# Editing a nanobody against the endoribonuclease YbeY

The surface of YbeY covered by this nanobody was mostly β-strand, bordered by loops and a short stretch of helix. It mixed valines, alanines, prolines and aromatic rings with several acidic side chains.

The target, YbeY from Gammaproteobacteria: MTVPVSDETLLVVEVQVACRPAGLPSASEAEAWVRRAISASGTVFSGVREVAVRVVDSEEMRALNRDYREQDQVTNVLSFPAEPVSGLPGEAPQVLGDIVVCAERVAEEATRQGKSLADHWAHLLVHGTLHLLGYDHQVDAEAAEMEDLEARILAKYGVSDPYEVSPDSC

The starting nanobody: QVQLVESGGGLVQPGGSLRLSCVDSRSSLSTSVINWYRQAPGKERELVAALSTRGITWYADSVKGRFTISRDNAKNTVYLQMRDLKPEDTAVYYCNLRYGFFGRLSPWGQGTQVTVSS

A model of the two together, with the target as the first chain:
């Protein structure tokens, strides 16, 4: 029987800040959102799992998006699941992967969308984490499942549903 | 570019000890999960020891209590201390790490041969 990832010692989150914008969540806040997303997914791990979160500027994000996604443009978040290793015991320490967030793009989006910066960071960290776990939103059915889970995770901690569109004044 | 060089193998009698070394020319060991694998003739490569970035160790049942994995970040070196060696420990030993930001595996080196025989 495998042990669920409910023990804080079974998940390691490394936060690396590679830029200087103001208004970033603290490393502990970023770690907390990654932990919440993993816990809520119901994914069960037998041993230590490691995630890196890297906060980057637009120049680094554009380069990553171009080099690894063939898209020469800035995006808000990229997730890089670790390469699978055949035959690796479930109890051995493993890397889940990396989440890269563009701080400038997050701030721009929060302003444009009328969201608090903290709430937008929370959403993108949850979103990036679910991608590491294999969720996808490229197909409508998969998108609905992932978005519903994101909204439930965020709501549990007081963050409004990022996918809910308020009706315009009629 | 990660380049790992294994050393410290040799011929030893049953019950003997060896300490394997793996040297990394970069200063990234403290941010990597580090593994020791072995491959006996005609068998697939198997994981024998692992060390997480936070110092959590894991050992295969066949070596638990006899092998110890450690690292010295000042020397960019990983060690596998092997005690109470048995003939079934005979294999080529490789170190490997999941390095860099994207969890890539380091290239496999040539390994170091450990032979346990009377």
């Amino acid at each position: 029987m495998t042990v669920p990832v409910s023990d804080e010692t079974l998940l390691v989150v490394e936060v690396q800040v590679a830029c200087r914008p103001a208004g970033l969540p603290s490393a502990s806040e970023a770690e907390a959102w990654v932990r919440r997303a993993i816990s809520a997914s119901g994914t069960v791990f037998s041993g230590v799992r490691e995630v890196a979160v890297r906060v980057v500027d637009s120049e680094e994000m554009r380069a990553l998006n171009r080099d690894y996604r063939e898209q020469d443009q800035v995006t808000n978040v990229l997730s890089f699941p670790a390469e699978p290793v055949s035959g690796l015991p479930g109890e051995a320490p493993q890397v889940l992967g990396d989440i890269v967030v563009c701080a400038e793009r997050v701030a721009e989006e929060a302003t444009r969308q009328g969201k608090s910066l903290a709430d937008h960071w929370a959403h993108l960290l949850v979103h990036g984490t679910l991608h590491l776990l294999g969720y996808d939103h490229q197909v409508d059915a998969e998108a609905a499942e992932m978005e519903d889970l994101e909204a439930r995770i965020l709501a549990k901690y007081g963050v409004s549903d990022p996918y809910e569109v308020s009706p315009d004044s009629c | 570019q990660v380049q790992l060089v294994e050393s410290g193998g040799g011929l030893v009698q049953p019950g003997g000890s060896l300490r394997l070394s793996c040297v990394d020319s970069r200063s990234s060991l403290s941010t990597s999960v580090i593994n020791w694998y072995r491959q006996a003739p005609g068998k697939e490569r198997e994981l024998v020891a692992a060390l997480s970035t936070r110092g959590i160790t894991w050992y295969a049942d066949s070596v638990k209590g006899r092998f110890t994995i450690s690292r010295d970040n000042a020397k960019n070196t990983v060690y596998l201390q092997m005690r109470d060696l048995k003939p079934e420990d005979t294999a080529v030993y490789y170190c490997n790490l999941r390095y860099g930001f994207f969890g890539r595996l380091s290239p496999w080196g040539q390994g170091t041969q450990v032979t346990v025989s009377s």

Every structure and outcome here was computed, with no assay behind it. Residues are numbered sequentially along each chain, not by an antibody scheme.

At the outset, the binder's CDR2 loop lay against target Val48, Glu50 and the stretch from Pro89 to Pro93, while CDR3 reached toward target Tyr68, Phe80 and Asp98. Each mutant was built from, and compared with, the best sequence so far, called the working design.

## 1. Ser52Arg, Ile56Arg and Arg104Lys

The binder received Ser52Arg, Ile56Arg and Arg104Lys, and the predicted outcome was a decline in binding. Ser52 and Ile56 had rested on target Pro93 and Val48, respectively, while Arg104 only grazed the target. Long, charged arginines may have suited that nonpolar patch poorly, but the mutant could not be placed reliably, so its contacts were unknown. The starting sequence stayed.

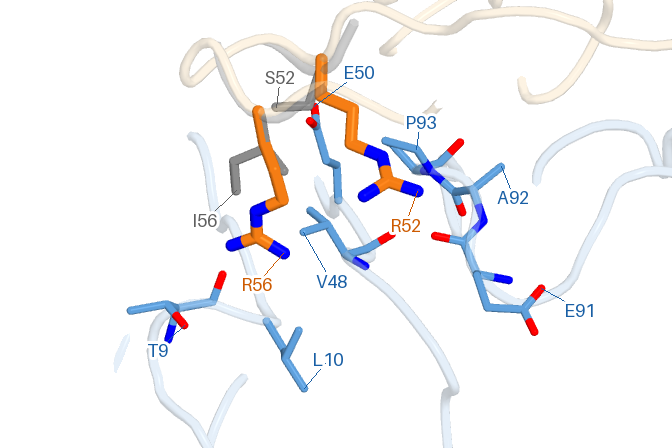
Ser52Arg and Ile56Arg laid onto the earlier pose near target Val48, Glu50 and Pro93, with old side chains gray, new ones orange and target residues blue. These views use one predicted model apiece and draw its polar contacts as dashes; the text counts only contacts that most of the models share.

## 2. Gly100Leu

With Gly100Leu, predicted affinity rose sharply. The CDR3 glycine had made no steady contact, whereas leucine lay against target Glu14, Glu50, Ala52 and Val95. It probably filled an empty space over the strands, where even glutamates offer nonpolar carbons beneath their charged tips. This became the working design.

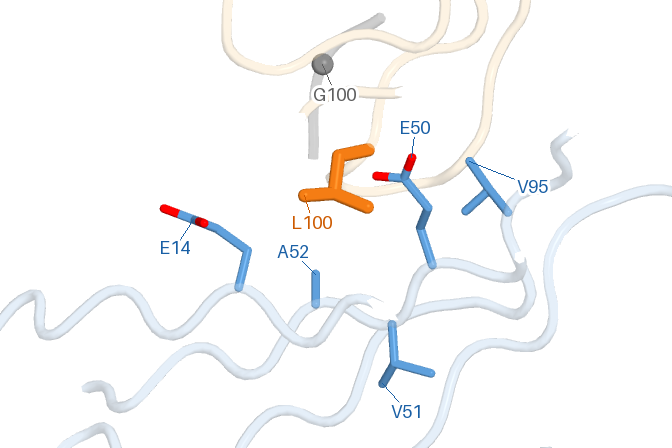
Gly100Leu among target Glu14, Glu50, Ala52 and Val95, with the old binder laid onto the new pose.

## 3. Ser52Ile, Leu100Phe and Phe101Arg

According to the model, Ser52Ile, Leu100Phe and Phe101Arg together likely diminished binding. Ile52 added target Val48, but Phe100 traded all of leucine's partners for target Asp98. Arg101 gave up target Gln16 and Ala52 and only brushed the surface. Several CDR2 contacts also vanished, so no single edit could be blamed, and none was kept.

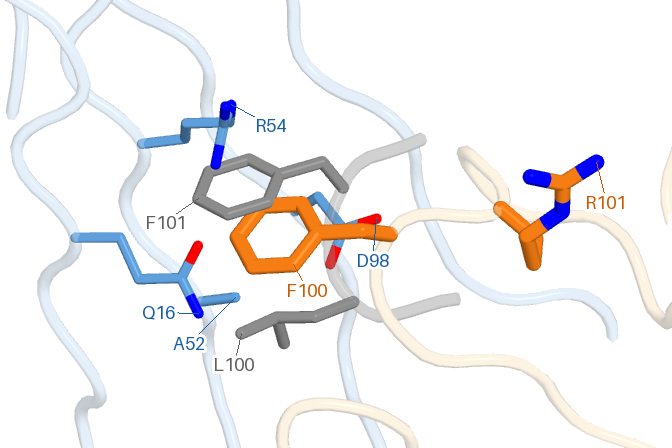
Leu100Phe and Phe101Arg near target Gln16, Ala52 and Asp98, with the old binder laid onto the new pose.

## 4. Phe101Ile

The Phe101Ile mutant showed poorer predicted binding and was set aside. Isoleucine kept target Gln16 but exchanged target Ala52 for target Arg54. Meanwhile, the binder's own Arg54 lost its salt bridge to target Glu14, which may account for some of the cost.

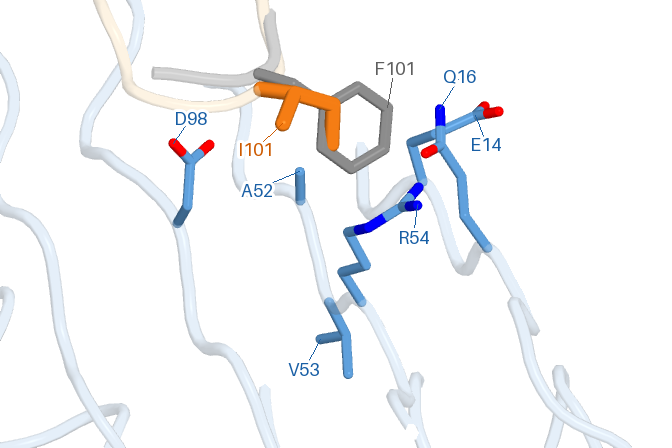
Phe101Ile beside target Gln16, Ala52 and Arg54.

## 5. Ser52His, Phe101His and Phe102Tyr

Modelling placed Ser52His, Phe101His and Phe102Tyr far below the working design. Tyr102 kept the old ring's contacts and added target Tyr68 and Val100, but His101 scarcely reached the target. His52 moved from target Pro93 to Val12 and Val48, while binder Thr53 lost its packing and backbone hydrogen bond with target Glu50. A crowded CDR2 was one possible cause, and all three edits were dropped.

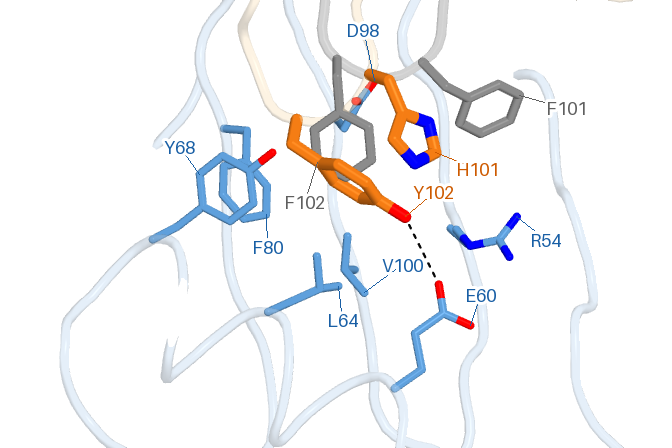
Phe102Tyr and Phe101His near target Leu64, Tyr68, Phe80 and Asp98.

## 6. Val33Ile, Phe101Ile and Leu105Gln

Carrying Val33Ile, Phe101Ile and Leu105Gln, the binder improved in predicted binding. In CDR1, the larger Ile33 reached target Pro93 and Gln94 as well as Glu50. Ile101 made only glancing contact, Gln105 stayed on target Val85, and binder Arg104 gained a hydrogen bond to target Tyr68. Since Phe101Ile alone had hurt, the benefit probably came from one or both of its companions. All three were carried forward.

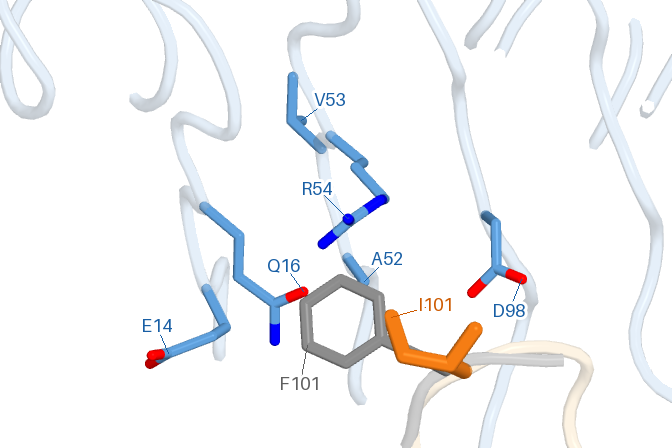
Phe101Ile near target Gln16, Ala52 and Asp98.

## 7. Arg104Lys

Arg104Lys was made in CDR3, and predicted binding was essentially unchanged. Lysine kept the salt bridge to target Glu83 but lost the hydrogen bond to target Tyr68, suggesting that this bond contributed little. The working design retained arginine.

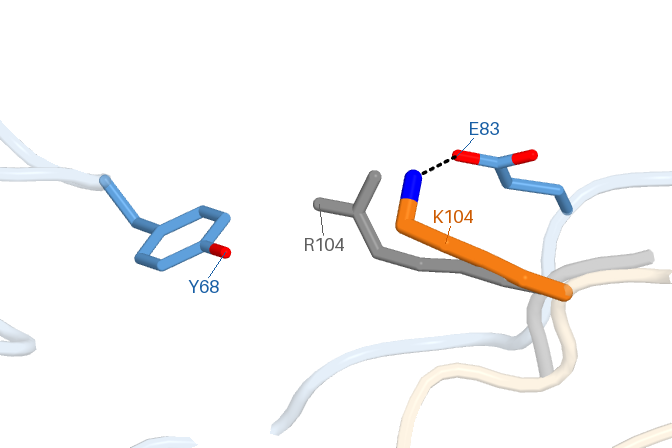
Arg104Lys beside target Tyr68 and Glu83.

## 8. Arg98Tyr

With Arg98Tyr, affinity was expected to increase. Tyrosine preserved arginine's contacts with target Val85 and Val95 and its hydrogen bond to the Glu83 backbone. It added packing against target Ala82 and Gln94, plus a hydrogen bond to the Val95 backbone. A rigid ring with a polar tip plausibly suited this mix of small nonpolar side chains and exposed backbone. Nearby, binder Gly103 gained a backbone-to-backbone hydrogen bond with target Glu83. The edit joined the working design.

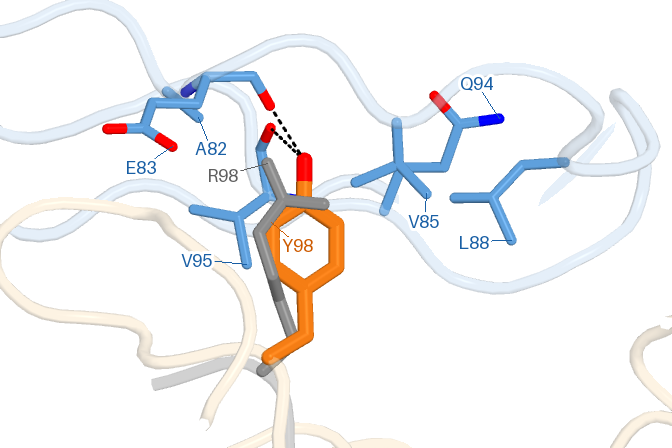
Arg98Tyr among target Ala82, Glu83, Val85, Gln94 and Val95.

## 9. Gly103Ala

By the model's account, Gly103Ala likely weakened binding a great deal. Alanine kept the backbone bond to target Glu83 and even touched Ala82. However, binder Tyr98 lost target Gln94 and its bond to Val95, and binder Ile101 left target Arg54. One added methyl group may have been enough to reshape CDR3, and glycine stayed.

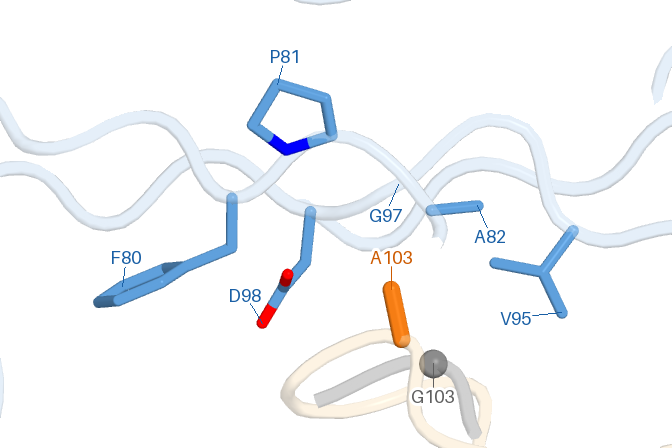
Gly103Ala near target Phe80, Pro81 and Ala82.

## 10. Thr53Arg, Arg54Phe and Tyr99Pro

The prediction for Thr53Arg, Arg54Phe and Tyr99Pro fell far below the working design. Arg53 formed salt bridges with target Glu50 and Asp98, but Phe54 could not reproduce arginine's salt bridge to target Glu14 or its hydrogen bond to the Val13 backbone. Position 99 hardly met the target either way, though proline may have distorted CDR3, since neighbouring Tyr98 and Leu100 both lost contacts. The set was discarded.

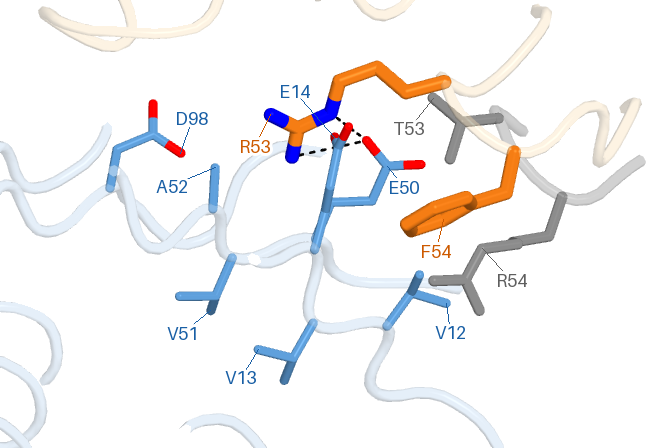
Thr53Arg and Arg54Phe near target Val13, Glu14, Glu50 and Asp98.

## 11. Ile33Leu, Ile56Thr and Phe102Leu

Bearing Ile33Leu, Ile56Thr and Phe102Leu, the binder was impaired in modelled binding. Leu33 and Thr56 kept their predecessors' partners. Leu102 held target Phe80 and Asp98 but no longer reached Leu64 and Tyr68 on the helix. That loss was a plausible cause, although binder Tyr98 also shed contacts. None of the edits was adopted.

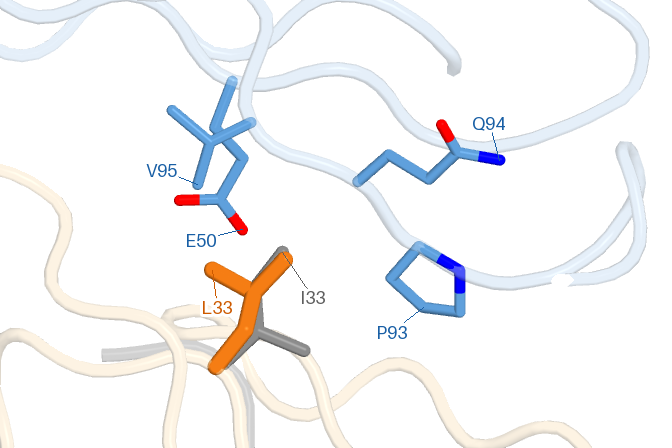
Ile33Leu beside target Glu50, Pro93, Gln94 and Val95.

## 12. Gly103Asn

Gly103Asn was introduced, and the outcome was a steep decline in predicted binding. Asparagine lost the backbone bond to target Glu83 and found no stable partner, while binder Tyr98 again lost its bond to target Val95. Taken with the alanine result, this suggested that the loop needed glycine's small size or backbone freedom. Glycine remained.

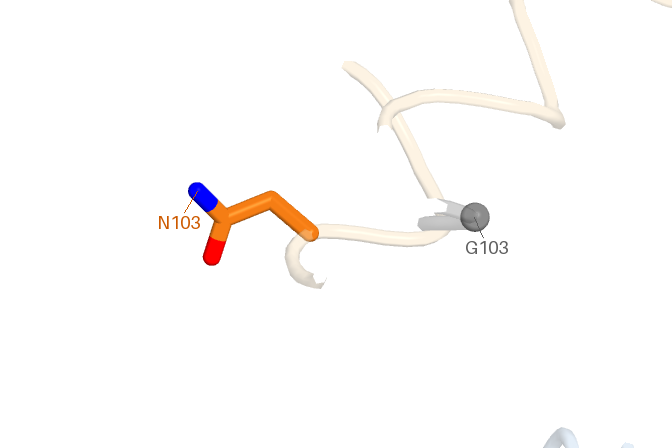
Gly103Asn, with the old binder laid onto the new pose and no target residue close enough to draw.

## 13. Leu100Phe

With Leu100Phe alone, computed affinity dropped sharply. The ring still met target Glu50, Val51 and Ala52 but lost Glu14. Although binder Ile101 gained a backbone bond to target Asp98, binder Ile33, Tyr98 and Phe102 each gave up an interaction. Phenylalanine was probably too bulky for the space that leucine filled, and leucine stayed.

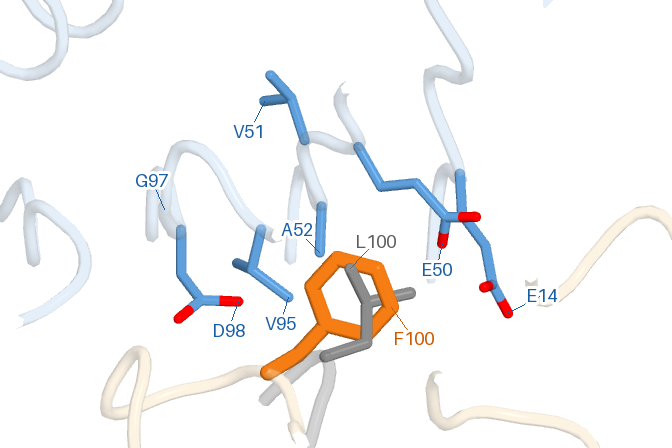
Leu100Phe among target Glu14, Glu50, Val51 and Ala52.

## 14. Phe102Gly

The model indicated that Phe102Gly likely diminished binding. The backbone hydrogen bond to target Asp98 survived, as it required no side chain, but packing against target Leu64, Tyr68 and Phe80 disappeared. Covering that hydrophobic cluster appeared to be the ring's contribution, and phenylalanine was retained.

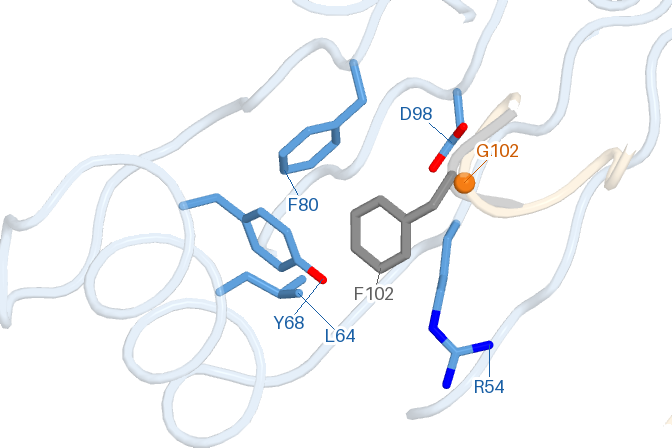
Phe102Gly near target Leu64, Tyr68, Phe80 and Asp98.

## 15. Trp58Lys

The Trp58Lys mutant showed far poorer predicted binding and was rejected. In CDR2, tryptophan had spread across target Pro89, Glu91, Ala92 and Pro93. Aromatic rings stack well against prolines, and a flexible, charged lysine probably could not replace that broad face. The mutant gave no dependable pose against which to check this idea.

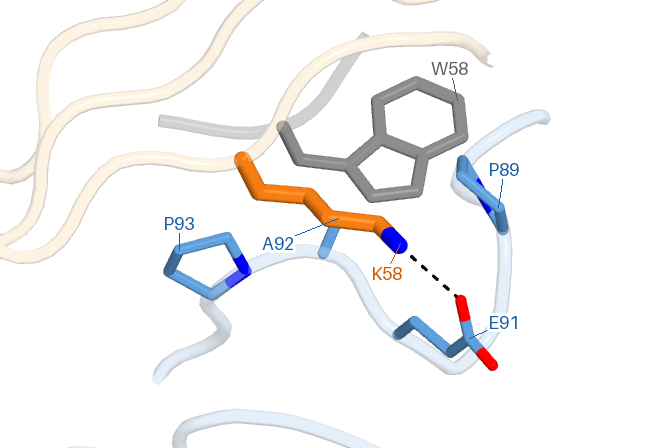
Trp58Lys near target Pro89, Glu91, Ala92 and Pro93.

## The resulting design

The best design came from mutant 8 and carried Val33Ile, Arg98Tyr, Gly100Leu, Phe101Ile and Leu105Gln. It was predicted to bind far better than the start, with a confidently modelled interface.

Its sequence: QVQLVESGGGLVQPGGSLRLSCVDSRSSLSTSIINWYRQAPGKERELVAALSTRGITWYADSVKGRFTISRDNAKNTVYLQMRDLKPEDTAVYYCNLYYLIFGRQSPWGQGTQVTVSS

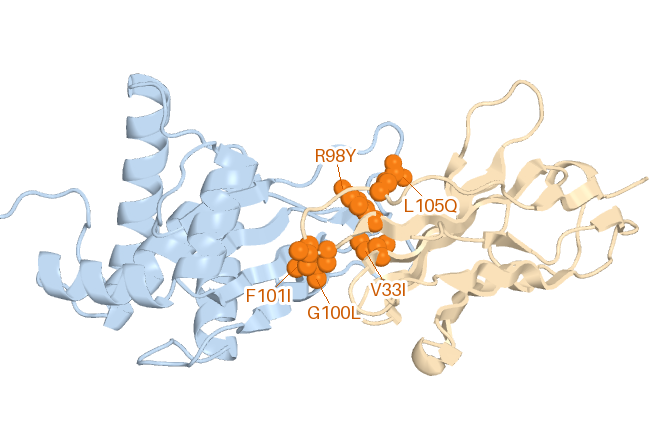
The whole final complex, with the target pale blue, the binder pale orange and side chains that differ from the start as orange spheres.

## What YbeY wants from a binder

The predictions favored a closely fitted CDR3: tyrosine at 98 to combine packing with hydrogen bonds to the target backbone, leucine at 100 to fill the space over the strands, phenylalanine at 102 to cover the hydrophobic cluster, and glycine at 103. Either arginine or lysine served at 104, beside target Glu83.

Outside CDR3, they favored tryptophan at 58 against the target's prolines. Support for binder Ile33, a small residue at 52 and Arg54 facing target Glu14 was less certain, because those positions changed only in combination with others.

The edits to avoid were those that added a side chain at 103, enlarged 100 to a ring, or removed the rings at 58 and 102. Every mutant that introduced arginine also fared worse, although always with other edits present. Despite the acidic residues on this surface, the predictions appeared to reward fit more than added positive charge.